The target is a protein from Aeromonadales that contains an ABC-type transport auxiliary lipoprotein component domain. Its site is a surface of strands and loops with a short helical stretch, where tyrosines, valines and prolines lie among polar side chains.

Target sequence: MMTMRRLWAHMPMIGLSVVLALSGCTLLPSSPPVTFYRLPPPALAPSVAPGSAERVDLTLRIIRPETSGLLAGTRIAVVPQDNQLSVYQNVRWVSPLPVLWRDQLIESFQKDGRLRHVGSDADNLRVDVELGGVLRAFQSEYRQGRPLVIIRFDARLIDPYRRTILASRRFDVSEIPQGPEVPAVVAAFGVAHDRLARELLDWLLVTRRP

Starting minibinder, 77 residues: MTKSEKVKKAIKEWLKENGIDPSNVTEKHAKAFRKWLESNPELSSLLSKEQRAALAMLLQIASGPGREAAMKALLDA

A model of the two together, with the target as the first chain:
């Protein structure tokens, strides 16, 4: 007879736990909504007319860059002062920065138009050369009380057959945003990337002159 | 008194009235500060470019040291 009472005593405890769990869910702190950013579509001018026979017959693979710390994720990096690395609140890149970087370079080189083929390291296609490296900075930095967008990329051209470095160079660009708000900072990243992408492609084509 | 000096004086008085230490500005303090500025459009219109950038830093960056740096920049320290 005592076993029946004990079973009933445990059923209210289970029901209470479920109610408390549901109440706990409603009591969780609300977070502000997150805004996702892509880089603006490349705005650089084409170097050759669409369908031009002047394309360089070179098949290039762009490899996701090596990154570390905050530059490996989706956080938008900012240096408020000195060597302090922080992030913007309530905003994210739409994809991890190595992916964002690779995909923007592909689109930029396609828009430039001088290369016959540009591919991603997500593909198994055969290529003539690989472009990789280390993304050292992709951040806004406050200087003199104003934000400055900084991109620093240590580029490497790689022979995919020999697995050797053919050439390497540092690219370092900056852009002053039109204003201090995140949308203006993101626009400045786009402008800085356009300039870097043009310089990088010019260097690649000179280095790989037939 | 310059526009910048008017703004700095008003901010210092607001900080004092609210018991806010400029070297220890929390996210709650930053939200209250934004709300106060929004309720004072004449004062808001006097902000310099540098003060607007410092305000943006205060409100957009997820760090205590960043908020401290932003508040110092607003006060021209």
């Amino acid at each position: 007879m005592m076993t029946m009472r004990r079973l009933w005593a445990h059923m209210p405890m289970i029901g209470l736990s479920v109610v408390l769990a549901l109440s706990g869910c409603t009591l969780l702190p609300s977070s502000p909504p997150v805004t996702f950013y892509r880089l603006p579509p490349p705005a650089l001018a084409p170097s050759v007319a669409p369908g031009s026979a002047e394309r360089v017959d070179l098949t290039l693979r762009i490899i996701r860059p090596e990154t570390s710390g905050l530059l490996a994720g989706t956080r938008i990096a900012v240096v408020p002062q000195d060597n302090q690395l922080s992030v913007y609140q309530n905003v994210r890149w739409v994809s991890p920065l190595p992916v964002l970087w690779r995909d923007q370079l592909i689109e930029s080189f396609q828009k430039d138009g001088r290369l016959r083929h540009v591919g991603s390291d997500a593909d198994n296609l055969r290529v003539d050369v690989e472009l990789g490296g280390v993304l050292r900075a992709f951040q806004s930095e406050y200087r003199q009380g104003r934000p400055l967008v900084i991109i620093r990329f240590d580029a490497r051209l790689i022979d995919p057959y020999r697995r050797t470095i053919l050439a390497s160079r540092r690219f370092d660009v900056s852009e002053i945003p039109q204003g201090p708000e995140v949308p203006a900072v993101v626009a400045a990243f786009g402008v800085a990337h356009d300039r870097l992408a043009r310089e990088l492609l010019d260097w690649l084509l000179v280095t790989r002159r037939p | 008194m310059t526009k910048s000096e008017k703004v700095k004086k008003a901010i210092k008085e607001w900080l004092k009235e609210n018991g806010i230490d400029p070297s220890n500005v929390t996210e709650k303090h930053a939200k209250a500060f934004r709300k106060w500025l929004e309720s004072n459009p004449e004062l808001s219109s006097l902000l310099s470019k540098e003060q607007r950038a410092a305000l943006a830093m205060l409100l957009q960056i997820a760090s205590g040291p960043g908020r401290e740096a932003a508040m110092k920049a607003l006060l021209d320290a």

All structures and outcomes here are computed predictions, not experimental results. Each design is made from, and compared with, the best one so far, called the parent.

## Design 1: E27V

Glu27, in the binder's second helix, only grazes target Gln89. The E27V variant's predicted affinity rises above the parent's, and the mutation is kept. Valine also just grazes Gln89, while binder Ile61 loses its packing against target Tyr88. The contacts do not explain the gain.

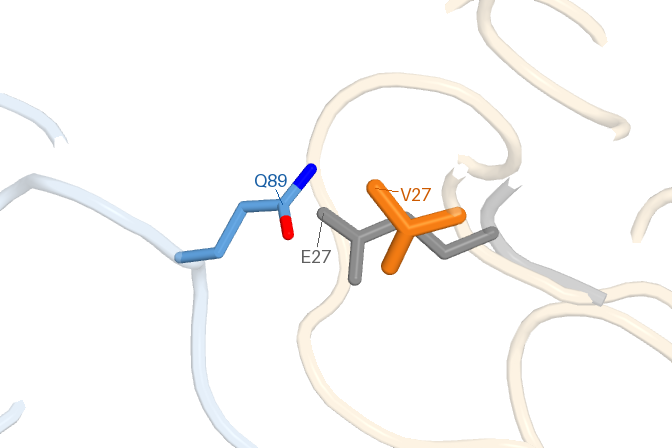
E27V, with the old side chain in gray, the new one in orange and target Gln89 in blue. Each close-up shows one of several predicted models, with close polar atoms joined by dashes; only those that persist from model to model count as bonds in the text.

## Design 2: S23E/M57Q

The binder's loop residue Ser23 makes no lasting contact, while Met57, in helix 4, rests against target Pro80 and Tyr142. Swapping in S23E/M57Q is expected to leave a much weaker binder. Gln57 keeps Tyr142 but loses Pro80, and Glu23 remains unengaged. Reduced nonpolar packing may be responsible, though the two mutations cannot be separated.

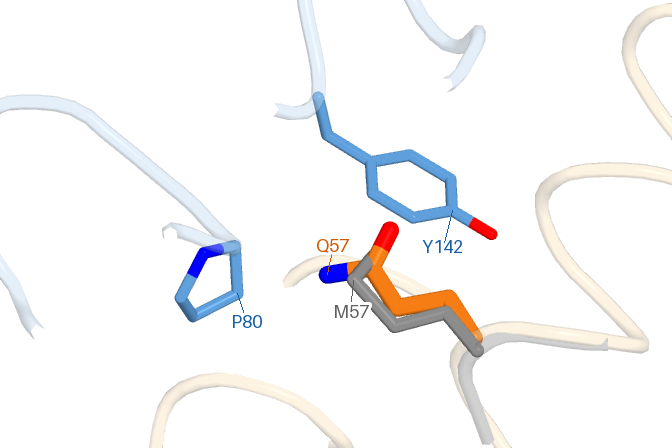
M57Q beside target Pro80 and Tyr142.

## Design 3: M57Y

Binder Met57, lying against target Pro80 and Tyr142, now becomes tyrosine. The predicted effect of M57Y is that binding gets much weaker. No reliable arrangement of the complex emerges, perhaps because a rigid ring cannot fit where flexible methionine does.

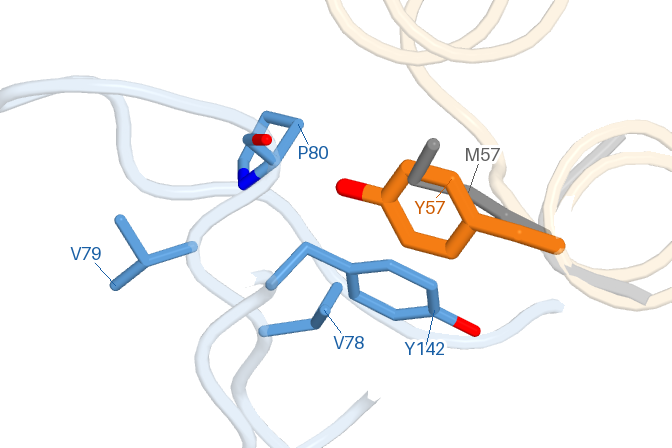
M57Y with target Val78, Val79, Pro80 and Tyr142.

## Design 4: A53K

Ala53, in binder helix 4, touches target Pro180 and makes a backbone hydrogen bond to Tyr142. As a variant of the parent, A53K is modelled as a far weaker binder. Its placement becomes uncertain; a long, charged side chain plausibly crowds a space that suits a methyl group.

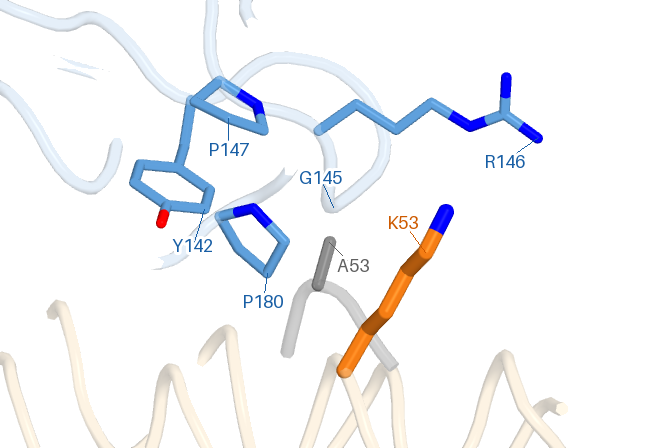
A53K among target Tyr142, Arg146 and Pro180.

## Design 5: Q60L/S63D

Gln60, in binder helix 4, lies against target Tyr88 and Glu181, hydrogen-bonds to the backbone of Pro180 and Val182, and pairs backbones with Gln89. Binder Ser63, in the following loop, hydrogen-bonds to target Ser86. In the prediction, Q60L/S63D looks like a far better binder, and it becomes the parent.

Leu60 keeps only the backbone pairing, and Asp63 merely brushes target Gln89. The binder shifts, however, bringing its Asn24 to target Pro32, Gln89 and Asn90. This new seating may outweigh the lost bonds, but neither mutation can be credited alone.

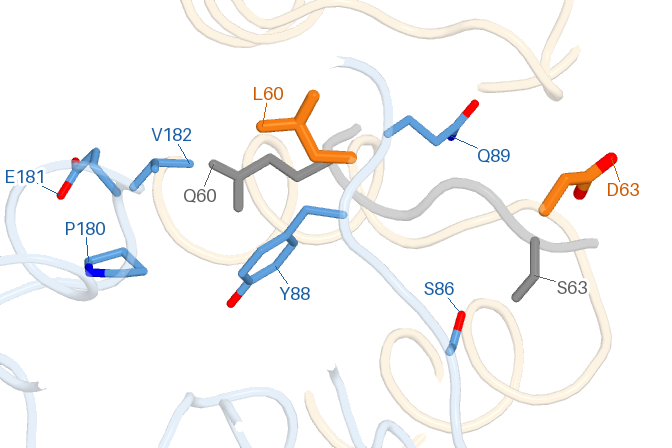
Q60L/S63D with target Ser86, Tyr88, Gln89 and Pro180 to Val182.

## Design 6: E50L/A69Q

Glu50, in binder helix 4, forms a salt bridge with target Arg146; Ala69, in helix 5, touches target Gln81. The E50L/A69Q variant's computed affinity sinks far below the parent's. Leu50 lies against target Arg146 and Pro180, and Gln69 adds a hydrogen bond to target Gln84. These contacts may be poor compensation for the lost charge pair.

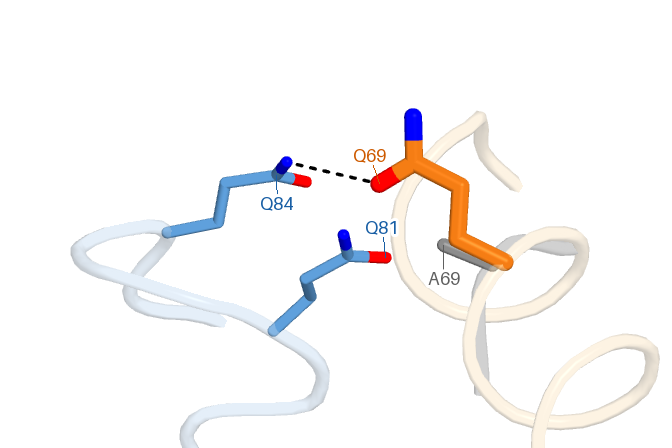
A69Q beside target Gln81 and Gln84.

## Design 7: G66V

Gly66, in binder helix 5, makes a backbone hydrogen bond to target Gln84. Swapping in G66V is predicted to weaken binding greatly. Valine trades that bond for contact with target Pro80, and binder Ile61 comes away from target Val78 and Tyr142. The added branch seems to act as a wedge.

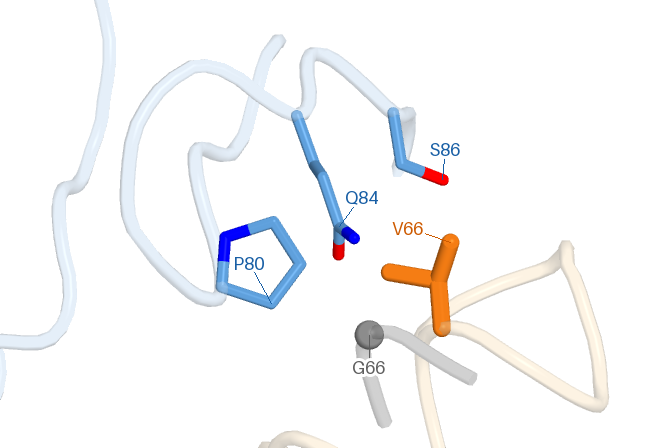
G66V with target Pro80, Gln84 and Ser86.

## Design 8: N24L

The binder's loop residue Asn24 touches target Pro32 and hydrogen-bonds to Asn90 and, through the backbone, Gln89. The expected effect of N24L is much weaker binding. Leucine holds none of these contacts. The two side chains are similar in size, which suggests that the amide secures this loop.

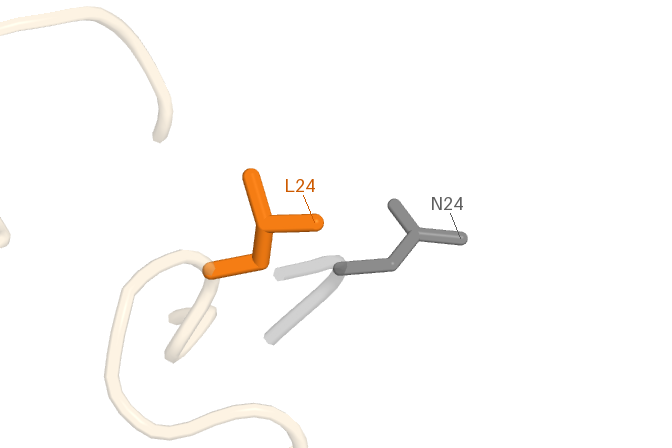
N24L, with the old binder laid onto the new pose.

## Design 9: V25A/L60A

Binder Val25, in the same loop, makes backbone hydrogen bonds to target Gln89 and Asn90, while binder Leu60 pairs backbones with Gln89. As a variant of the parent, V25A/L60A is predicted to bind far more weakly. The complex has no dependable geometry. Alanine could make the same bonds, so one or both larger side chains may hold the backbone in position.

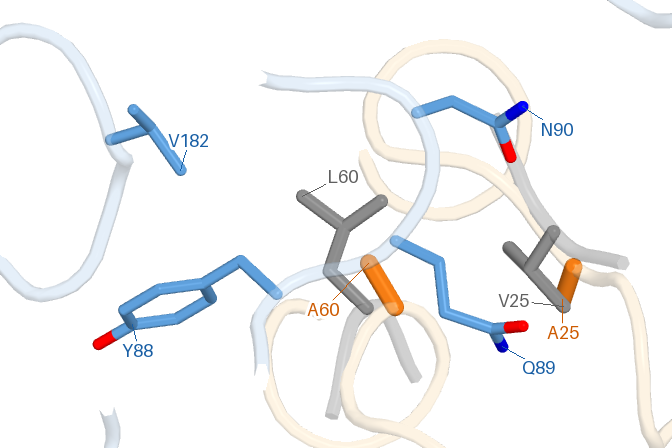
V25A/L60A with target Tyr88, Gln89, Asn90 and Val182.

## Design 10: D63R

This mutation reverses the charge of binder Asp63, a loop residue that brushes target Gln89. As modelled, D63R looks like a worse binder than the parent. Arginine touches Gln89 just as lightly, so the contacts leave the loss unexplained.

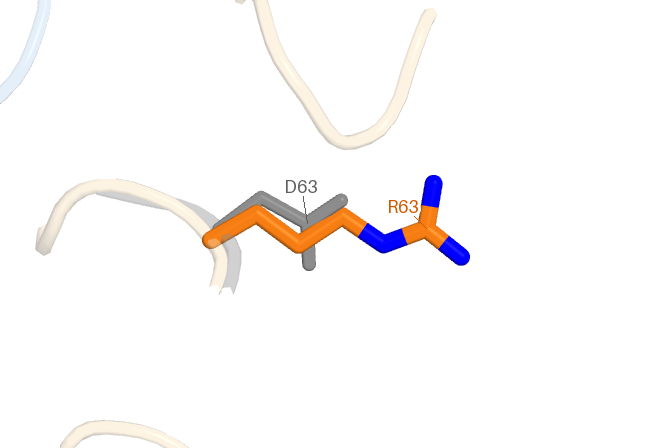
D63R in close-up.

## Design 11: V27E/M57Q

Binder Val27 now skims target Thr35 and Val91, and binder Met57 lies against target Tyr88, Pro180, Glu181 and Val182. The V27E/M57Q variant's predicted affinity rises above the parent's, and both mutations are carried forward.

Glu27 hydrogen-bonds to target Thr35 and Tyr37 and nestles against Tyr37, Val91 and Val182; Gln57 retains target Pro180 and Glu181. Both residues belonged to poorer designs before the binder shifted. The carboxylate now finds hydroxyl partners, a plausible source of the gain, although its share is not isolated.

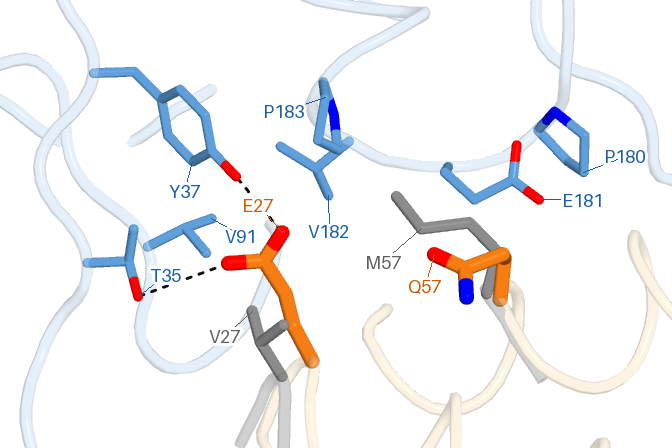
V27E/M57Q with target Thr35, Tyr37, Val91 and Pro180 to Pro183.

## Design 12: V25H/E27M

Binder Val25 makes backbone bonds to target Gln89 and Asn90, and binder Glu27 bonds to target Thr35 and Tyr37. Swapping in V25H/E27M is expected to leave a much weaker binder. His25 preserves the backbone bonds, whereas Met27 fills much the same site without hydrogen bonding. Packing alone may be insufficient there, though histidine could also contribute to the loss.

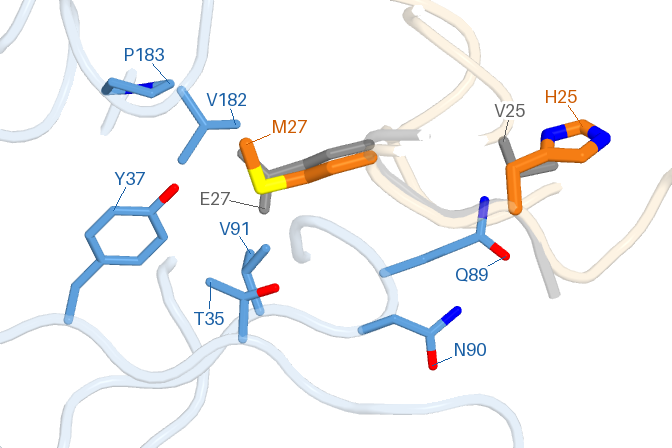
V25H/E27M with target Thr35, Tyr37, Gln89, Asn90 and Val91.

## Design 13: I61F/L74H

The binder's loop residue Ile61 sits among target Val78, Pro80, Tyr88 and Tyr142, with a backbone bond to Gln89. Leu74, in binder helix 5, covers target Gly145. The computed effect of I61F/L74H is much weaker binding. The binder cannot be placed reliably. Phenylalanine may overfill the nonpolar hollow, or histidine may suit the glycine surface poorly.

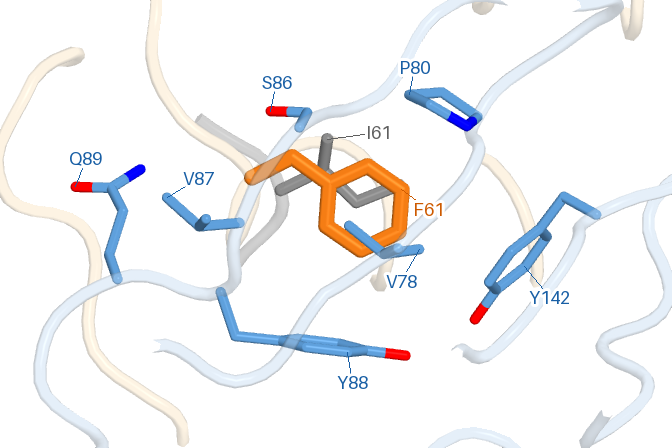
I61F among target Val78, Pro80, Tyr88 and Tyr142.

## Design 14: L59K

Leu59, in binder helix 4, makes a backbone hydrogen bond to target Gln89. As a variant of the parent, L59K is predicted to be a far weaker binder. No convincing complex results. That bond needs no particular side chain, so leucine may instead support the binder's own fold, where a charge would be costly.

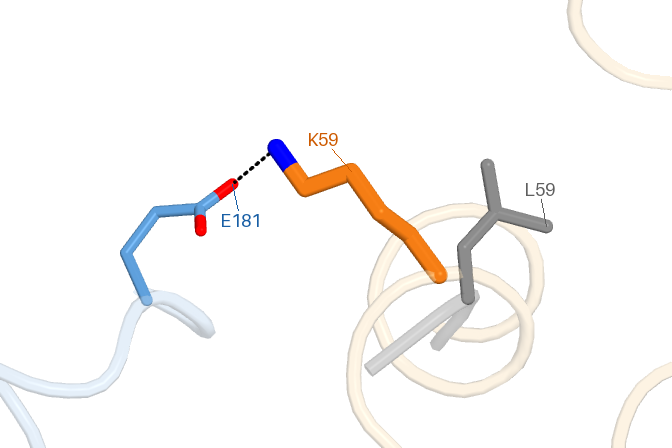
L59K near target Glu181.

## Design 15: E50Y/L60W

Binder Glu50 now only grazes target Arg146, while binder Leu60 pairs backbones with target Gln89. In the prediction, E50Y/L60W looks like a far worse binder. Its position is unresolved; aromatic bulk may obstruct the backbone pairing, but either mutation could be responsible.

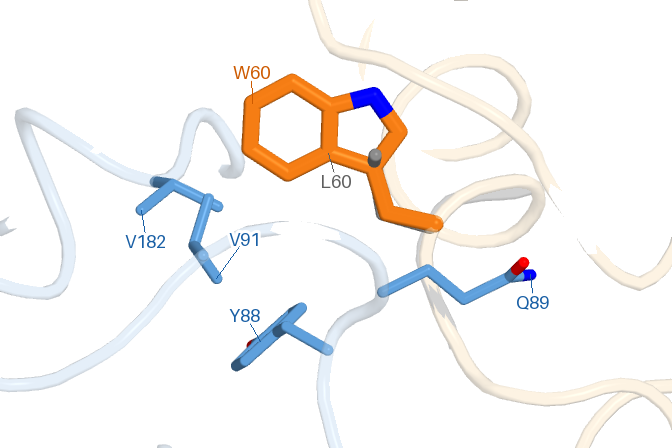
L60W with target Tyr88, Gln89, Val91 and Val182.

## Design 16: A73Y/L74S

In binder helix 5, Ala73 rests on target Gln144 and Leu74 on target Gly145. The A73Y/L74S variant's modelled affinity sinks far below the parent's. No trustworthy pose is found. Enlarging one side chain while shrinking its neighbour may spoil the fit against this target loop.

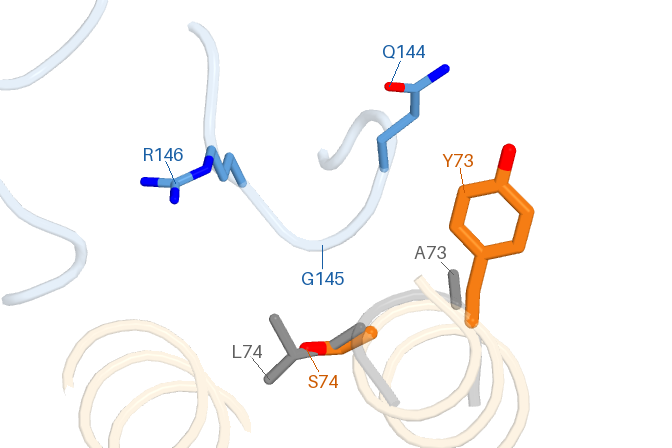
A73Y/L74S beside target Gln144, Gly145 and Arg146.

## Design 17: D63P

Binder Asp63, in light contact with target Gln89, becomes proline. Swapping in D63P is predicted to leave a weaker binder. The light contact persists, but binder Glu27, Leu58 and Ala77 part from target Val182, Gly145 and Gln144, respectively, while binder Ala70 meets target Tyr142. A stiffer loop may alter how the helices sit.

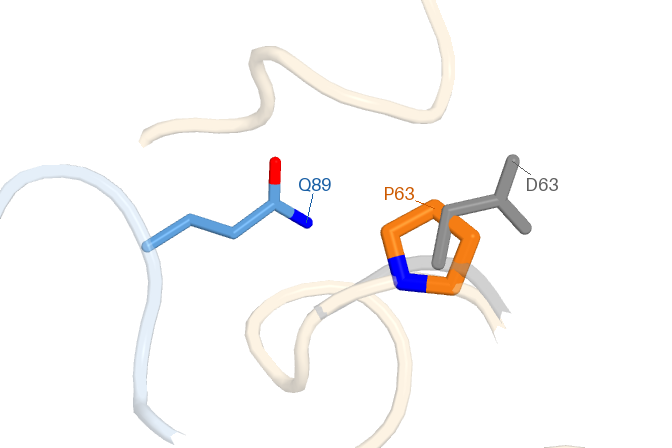
D63P near target Gln89.

## Design 18: Q57W/L74Q

Binder Gln57 lies against target Pro180 and Glu181, and binder Leu74 against target Gly145. The expected effect of Q57W/L74Q is much weaker binding. Trp57 extends to target Val182 and Pro183, but Gln74 only skims the target loop, and binder Arg34 loses its salt bridge to target Glu181. The extra packing apparently cannot offset the losses elsewhere.

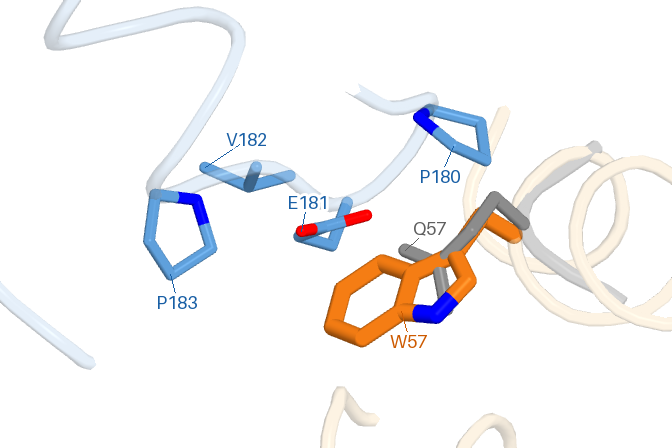
Q57W with target Pro180 to Pro183.

## The resulting binder

The best design overall is design 11, predicted to bind far better than the start and with a confidently modelled interface. It carries M57Q/Q60L/S63D, position 27 having returned to glutamate.

Final sequence: MTKSEKVKKAIKEWLKENGIDPSNVTEKHAKAFRKWLESNPELSSLLSKEQRAALAQLLLIADGPGREAAMKALLDA

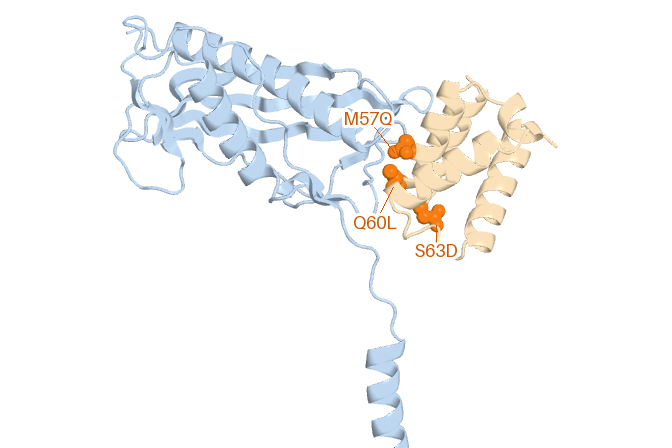
The final complex, with the target pale blue, the binder pale orange and side chains that differ from the start as orange spheres.

## What the target wants

The predictions favor a binder that lays its backbone along target Val87, Gln89 and Asn90, using binder residues 24, 25 and 59 to 62. Beside these bonds, they favor an aliphatic residue such as binder Ile61 among target Val78, Pro80, Tyr88 and Tyr142. Polar partners complete the interface: an amide at binder position 24 for target Asn90, a carboxylate at 27 for target Thr35 and Tyr37, and binder Arg34 opposite target Glu181.

Elsewhere on the binder, the favored pattern is leucine at 59, 60 and 74, small residues at 53, 66 and 73, and aspartate over arginine or proline at 63. The evidence for 60, 73 and 74, like that for the final choices at 27 and 57, comes only from paired mutations. The predictions discourage added aromatic bulk, as at 57, and trading hydrogen bonds or salt bridges for nonpolar contact around 24, 27 and 50. These preferences appear to depend on the pose, so a residue rejected in one seating may be favored in another.